# Side-chain replacements in a nanobody against a DUF2917 protein

The target was a DUF2917 domain-containing protein from Andreprevotia, possibly a single domain of it.

Target sequence: MLNDQQHLNIPEQLQALPCGRVVVLPANAQVNVHAGLLWITDDGDQDIVLAAGNSHRGQGRMLAEALEPALFDVDRPDATPVAG

Starting nanobody, numbered sequentially rather than by an antibody scheme: EVQLVESGGGLVQPGGSLRLSCTASGMISDEYFRGWYRQAPGNQRELAATINSDGIAYYADSVKGRFTISRDKNTVYLQMNSLKPEDTAVYYCHLYDMYDPGPDPNYWGQGTQVTVSS

Computed backbone of the complex, before any changes:
Amino acid sequence: MLNDQQHLNIPEQLQALPCGRVVVLPANAQVNVHAGLLWITDDGDQDIVLAAGNSHRGQGRMLAEALEPALFDVDRPDATPVAG
Amino acid sequence: EVQLVESGGGLVQPGGSLRLSCTASGMISDEYFRGWYRQAPGNQRELAATINSDGIAYYADSVKGRFTISRDKNTVYLQMNSLKPEDTAVYYCHLYDMYDPGPDPNYWGQGTQVTVSS
């Protein structure tokens, strides 16, 4: 079952980004913001300001810039490791 | 080395109140975030509230207006009012220390059970 393969506890891998810093996020991932404010741009030709409590699944590559010191996690579309 | 100890959980009737406390055993001088997360049976751990070093608080929509996070020197609190059965969960204290040289800047407590039931 996928539960056993998810024992790595994704919420324990929270990331912080200081105000004004930029990070490249995995393609097509979902960003879940816990605190602060992220400005996300992706290949879908739209940008979005994502506040705490909100999520966004990007289209293609994403850049995230912290407009306030931000705390977030990232859910990848292929988070489960697979052989082959 | 920082260790987090939660207290204040328990059994309460719907509409009741509880106040959770989380005390760090080490000195905390400069971190970005302190917070409370919760995990109900069968669910993933989710955000309830977080507060940054400037005192700005952020809440999940499900708890806005009912929960208040606050912080003190080495302690973070969660005042929970108007509790509902869906607030039943283990509540975990969280600290993110941006300047910790350790391998993981995330610190978690062991959890305190909150049960809201008739």

All structures and outcomes here are computed predictions, untested by experiment.

Trial 1. With Tyr96→Asp in the nanobody's CDR3, predicted affinity fell steeply. The tyrosine had rested against the target's Gln15, Ala16 and Leu71, whereas the variant could not be placed reliably. A short, charged side chain was probably a poor cover for this largely nonpolar patch. The starting design remained the parent sequence.

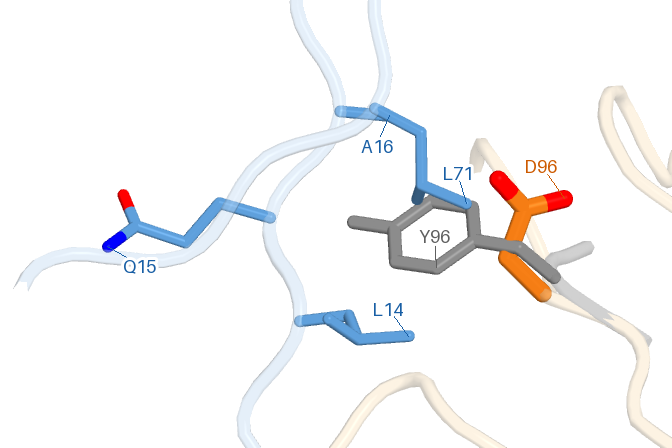
Tyr96→Asp overlaid on the parent's pose near target Leu14, Gln15, Ala16 and Leu71, with the old side chain gray, the new one orange and target residues blue. These views use one predicted model apiece and draw its polar contacts as dashes; the description keeps to bonds found in a majority of the models.

Trial 2. Tyr58→Trp, in CDR2, ranked worse and was dropped. The tyrosine had lain against target Ala52, but with tryptophan the binding geometry became uncertain. The larger ring may have fitted poorly, an early suggestion that aromatic character alone was not enough here.

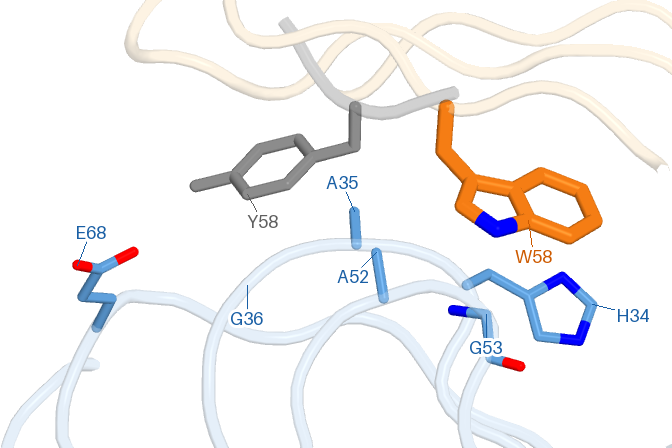
Tyr58→Trp beside target His34, Ala35, Gly36, Ala52, Gly53 and Glu68.

Trial 3. Tyr58→Leu + Met98→Phe ranked far worse, leaving the parent sequence unchanged. Tyr58 had touched target Ala52, and Met98 in CDR3 had met target Ala16 and Pro18. No dependable complex emerged for the variant. One replacement removed a ring and the other substituted a rigid ring for a flexible chain, and this trial could not separate their effects.

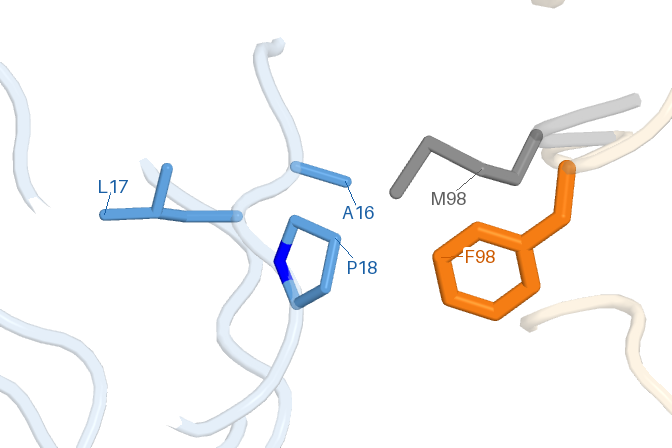
Met98→Phe overlaid on the parent's pose near target Ala16, Leu17 and Pro18.

Trial 4. Predicted affinity rose with Tyr96→Phe + Gly102→Ser, both in CDR3. Phe96 kept the tyrosine's contacts with target Gln15, Ala16 and Leu71, while position 102 made no lasting contact before or after. Losing the hydroxyl may have suited the nonpolar patch, or serine may have restrained the loop, but neither replacement was tested alone. The pair was carried forward in the new parent sequence.

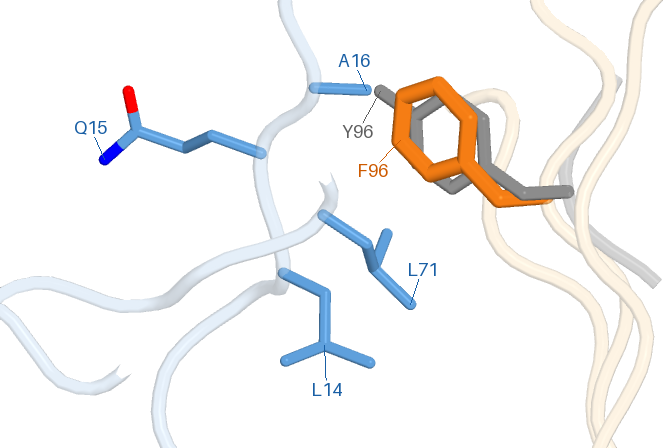
Tyr96→Phe beside target Leu14, Gln15, Ala16 and Leu71.

Trial 5. The CDR2 pair Thr50→Arg + Tyr58→Phe ranked far worse and was discarded. Thr50 had only grazed target His34 and Ala35, and Tyr58 had covered target Ala52 and Gly53. The variant had no well-defined placement. A long, charged arginine could have crowded the interface, although the loss of the tyrosine hydroxyl could also have mattered.

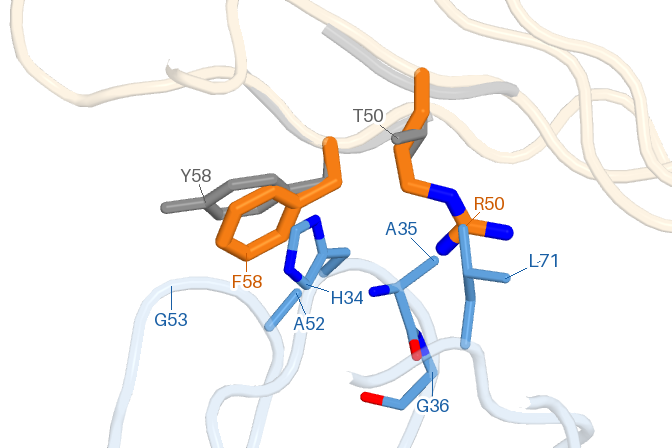
Thr50→Arg + Tyr58→Phe overlaid on the parent's pose near target His34, Ala35, Gly36, Ala52, Gly53 and Leu71.

Trial 6. Phe96→Ser lowered predicted affinity. Where the ring had pressed against target Gln15, Ala16 and Leu71, serine scarcely reached Ala16 and Leu71. Together with the aspartate result, this suggested that the site needed a broad hydrophobic surface that small polar residues could not supply. Phe96 stayed.

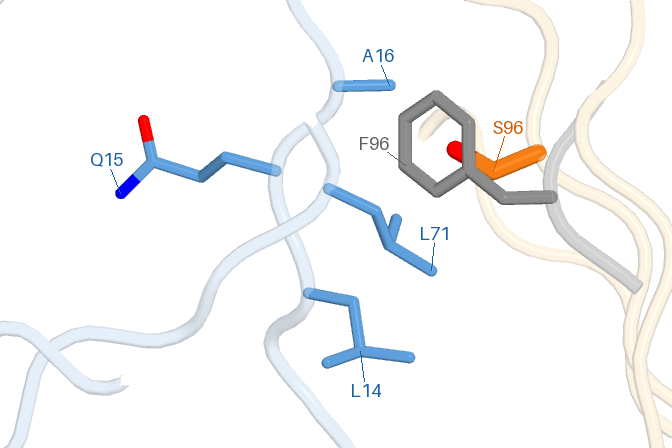
Phe96→Ser beside target Leu14, Gln15, Ala16 and Leu71.

Trial 7. For Thr50→Glu + Met98→Phe, predicted affinity fell sharply, and neither was kept. The threonine's light touch on target His34 and Ala35 and the methionine's packing against target Ala16 and Pro18 gave way to an unresolved arrangement. Burying a charge at position 50 could have been costly. Phe98 had now appeared in two unfavorable pairs, which cast suspicion on it without isolating its effect.

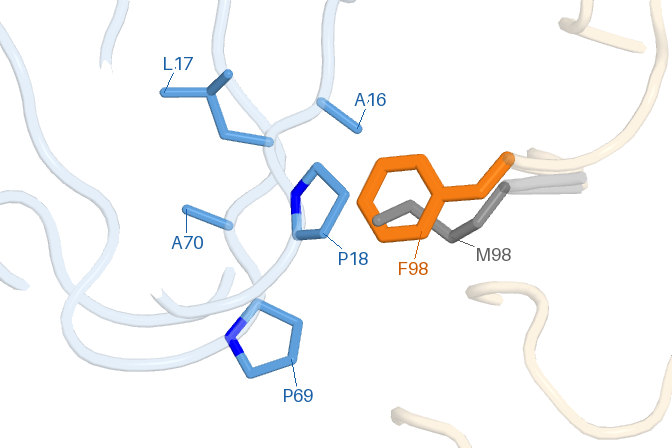
Met98→Phe overlaid on the parent's pose near target Ala16, Leu17, Pro18, Pro69 and Ala70.

Trial 8. On its own, Tyr58→Leu ranked far worse. The tyrosine had lain over target Ala52 and Gly53, whereas leucine met Ala35 and Ala52. The nanobody's framework residues Arg45 and Trp108 also gained contact with target Ile10, evidently without compensating. Tyrosine, which was retained, may have matched this surface of small residues better than either branched leucine or bulkier tryptophan. The result also showed that Leu58 could have accounted for the loss in trial 3.

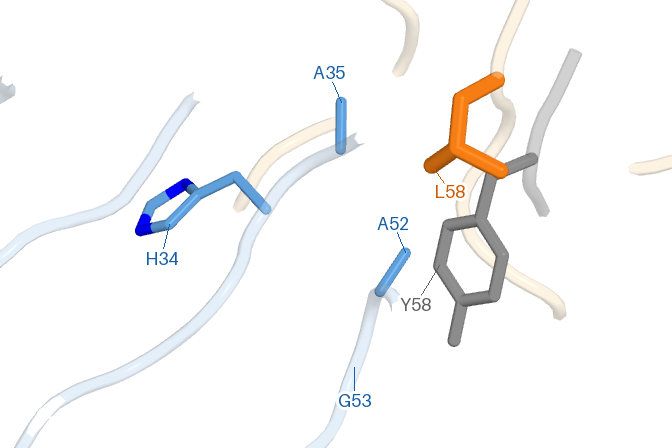
Tyr58→Leu beside target His34, Ala35, Ala52 and Gly53.

Trial 9. A large fall in predicted affinity followed Met98→Leu + Asn106→Ser, so the parent sequence stood. Met98 had contacted target Ala16 and Pro18, while Asn106 in CDR3 had leaned on target Leu14 and hydrogen-bonded to its backbone. The variant's position on the target was uncertain. Serine may have been too short to keep that bond, or leucine less adaptable than methionine.

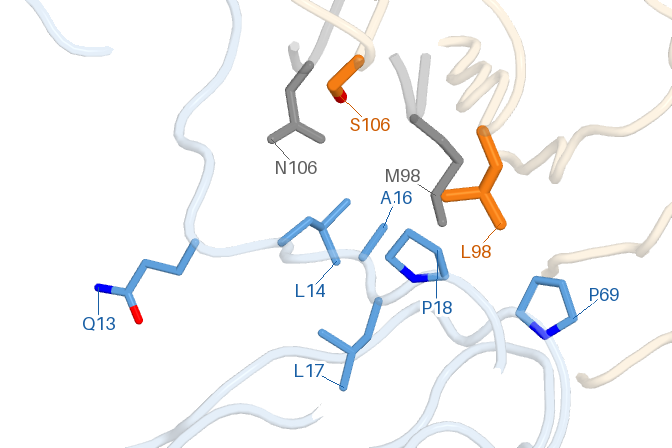
Met98→Leu + Asn106→Ser near target Gln13, Leu14, Ala16, Leu17, Pro18 and Pro69.

Trial 10. Phe33→Arg, in CDR1, ranked far worse and was rejected. The phenyl ring had nestled among target Ala16, Ala35, Pro69, Ala70 and Leu71. With arginine, the nanobody was modelled in a different orientation, where Arg33 lay against target Trp39, hydrogen-bonded to Thr41 and formed salt bridges with Asp47 and Glu65. The charge was probably incompatible with the original hydrophobic site, and the new polar contacts did not make up for leaving it.

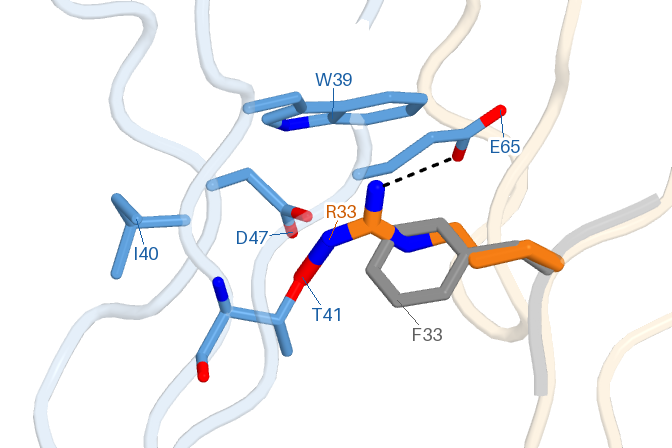
Phe33→Arg, with the parent overlaid on the variant's pose, near target Trp39, Ile40, Thr41, Asp47 and Glu65.

Trial 11. Predicted affinity dropped markedly with Glu31→Lys + Tyr58→Met, and the pair was set aside. Position 31, in CDR1, had no persistent target contact with either charge. The binding orientation changed, with Met58 meeting target Trp39, Val49 and Leu67 instead of Ala52 and Gly53. This was consistent with Tyr58 helping to hold the original arrangement, though the charge reversal may have contributed.

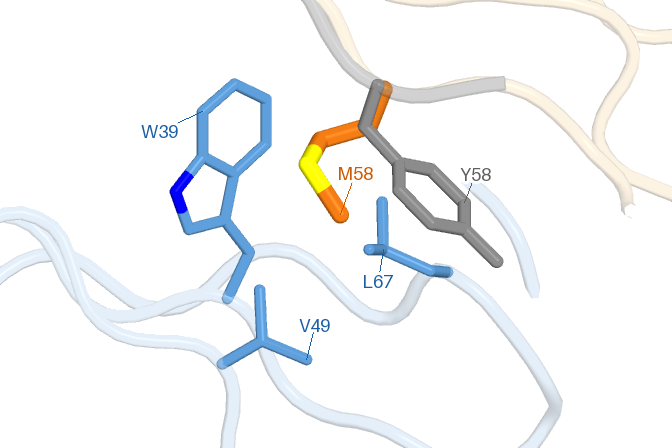
Tyr58→Met, with the parent overlaid on the variant's pose, near target Trp39, Val49 and Leu67.

Trial 12. The variant with Phe33→Tyr ranked far worse. Tyrosine still packed against target Ala16, Ala35, Ala70 and Leu71, but exchanged packing on Pro69 for hydrogen bonds to the backbone of Pro69 and Ala70. The nanobody's Tyr32 gained contact with Pro69. These contacts did not readily explain so large a loss, although burying the hydroxyl may have cost more than its bonds returned. Phe33 was kept.

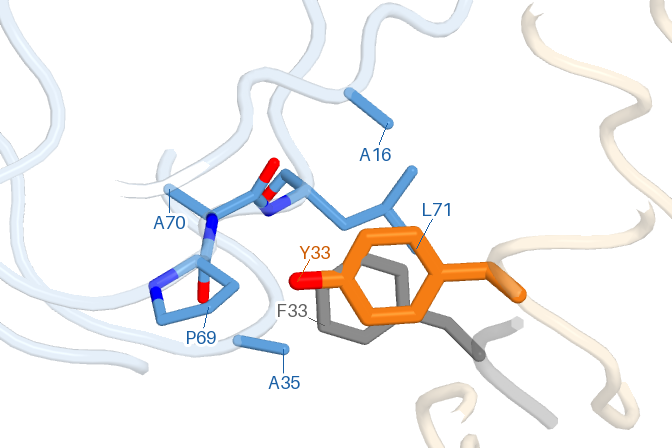
Phe33→Tyr beside target Ala16, Ala35, Pro69, Ala70 and Leu71.

Trial 13. Asp104→Gln, in CDR3, caused a steep fall in predicted affinity and was not adopted. Aspartate had just brushed target Gln13, and glutamine just brushed Glu12. Such faint contacts did not account for the outcome. The aspartate may instead have helped to shape its proline-rich loop.

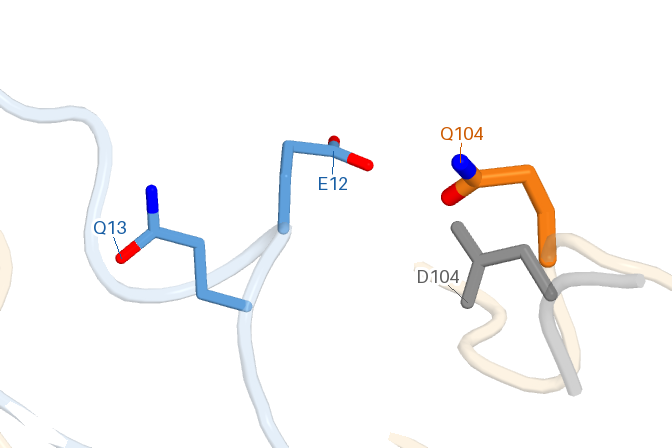
Asp104→Gln beside target Glu12 and Gln13.

Trial 14. With Arg34→Met in CDR1, the design ranked better. Neither side chain engaged the target steadily, but the nanobody's Tyr99 gained packing against target Pro18, and its Trp108 against Ile10. The benefit was therefore probably indirect. This position usually faces the nanobody's core, where methionine may have fitted better than arginine and steadied neighboring Phe33. Met34 joined the parent sequence.

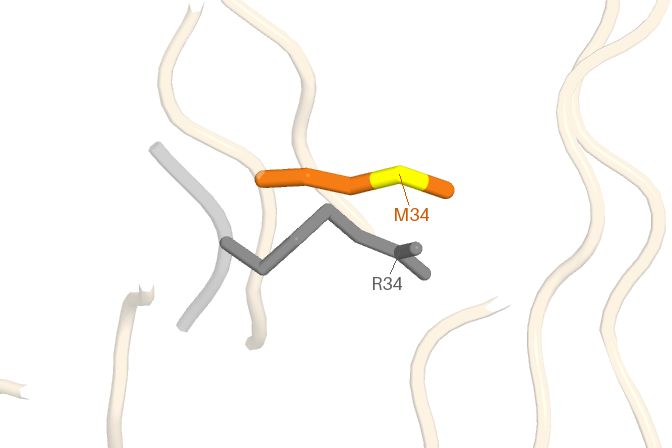
Arg34→Met, with no target residue close enough to be drawn.

Trial 15. Phe33→Leu ranked far worse and was discarded. The ring's contacts with target Ala16, Ala35, Pro69, Ala70 and Leu71 gave way to a complex that could not be modelled with confidence. Hydrophobicity alone was apparently insufficient. Taken with arginine and tyrosine, leucine pointed to a site that preferred a flat ring with no polar group.

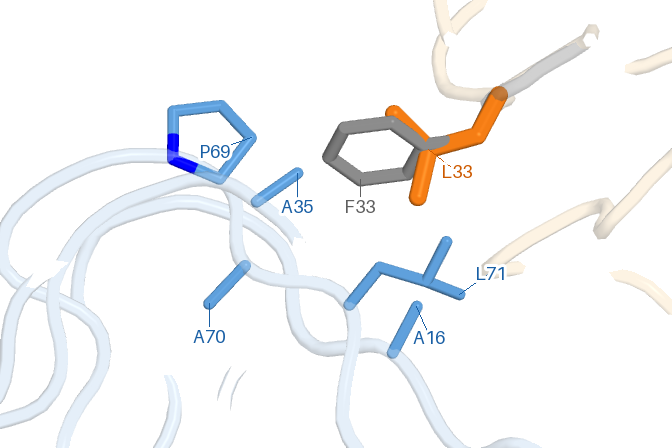
Phe33→Leu overlaid on the parent's pose near target Ala16, Ala35, Pro69, Ala70 and Leu71.

Trial 16. Predicted affinity fell heavily with Thr50→Phe + His94→Val, and the parent sequence was retained. Thr50 had lightly touched target Ala35 and Leu71, while His94 in CDR3 had rested on target Leu14 and Leu71. The variant found no reliable orientation. Crowding by phenylalanine and a gap left by valine were both plausible causes.

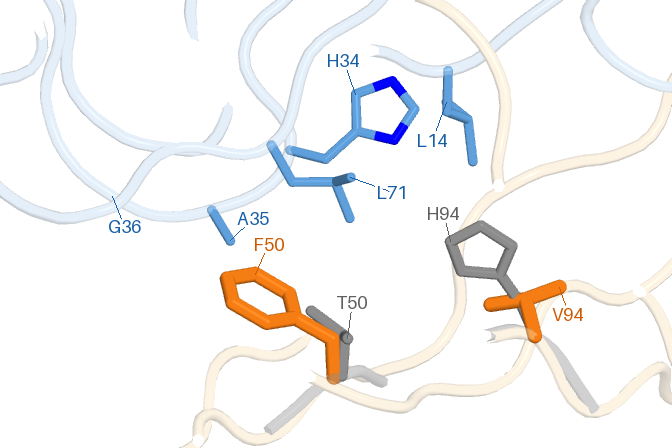
Thr50→Phe + His94→Val overlaid on the parent's pose near target Leu14, His34, Ala35, Gly36 and Leu71.

The best design was that of trial 14, carrying Arg34→Met + Tyr96→Phe + Gly102→Ser. It ranked far better than the starting nanobody, and its interface was predicted with moderate confidence.

Final sequence: EVQLVESGGGLVQPGGSLRLSCTASGMISDEYFMGWYRQAPGNQRELAATINSDGIAYYADSVKGRFTISRDKNTVYLQMNSLKPEDTAVYYCHLFDMYDPSPDPNYWGQGTQVTVSS

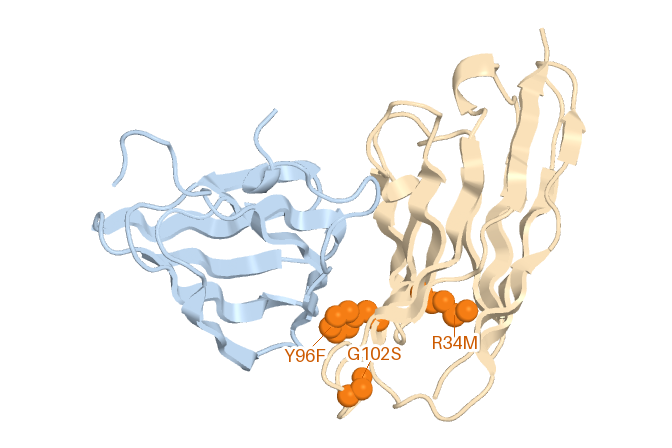
The final complex, with the target pale blue, the nanobody pale orange and the side chains that differ from the start as orange spheres.

Overall, the predictions favored close, mostly nonpolar coverage of the target strands around Ala16, Ala35 and Leu71. The nanobody supplied this best with phenylalanine at position 33, a hydrophobic ring at 96 and tyrosine at 58, which finally lay over target Ala35, Gly36 and Ala52. Away from the interface, methionine was preferred to arginine at position 34, and Ser102 accompanied Phe96 without separate evidence of benefit.

Around this center, the nanobody's Met98 and Tyr99 covered target Pro18, and its His94 and Trp108 met target Leu14. Hydrogen bonds joined nanobody Tyr37 to target His34 and Asp104 to target Gln13, while the nanobody's Gln39, Arg45 and Asn106 bonded to the target backbone at Asn9, Pro11 and Leu14, respectively. The predictions supported keeping Asp104 and, less firmly because they were changed only in pairs, the small Thr50, the His94 ring, the flexible Met98 and the Asn106 amide. They disfavored small polar residues at 96, larger or branched ones at 58, and a charge, a hydroxyl or loss of the ring at 33, even when the replacement made new hydrogen bonds or salt bridges.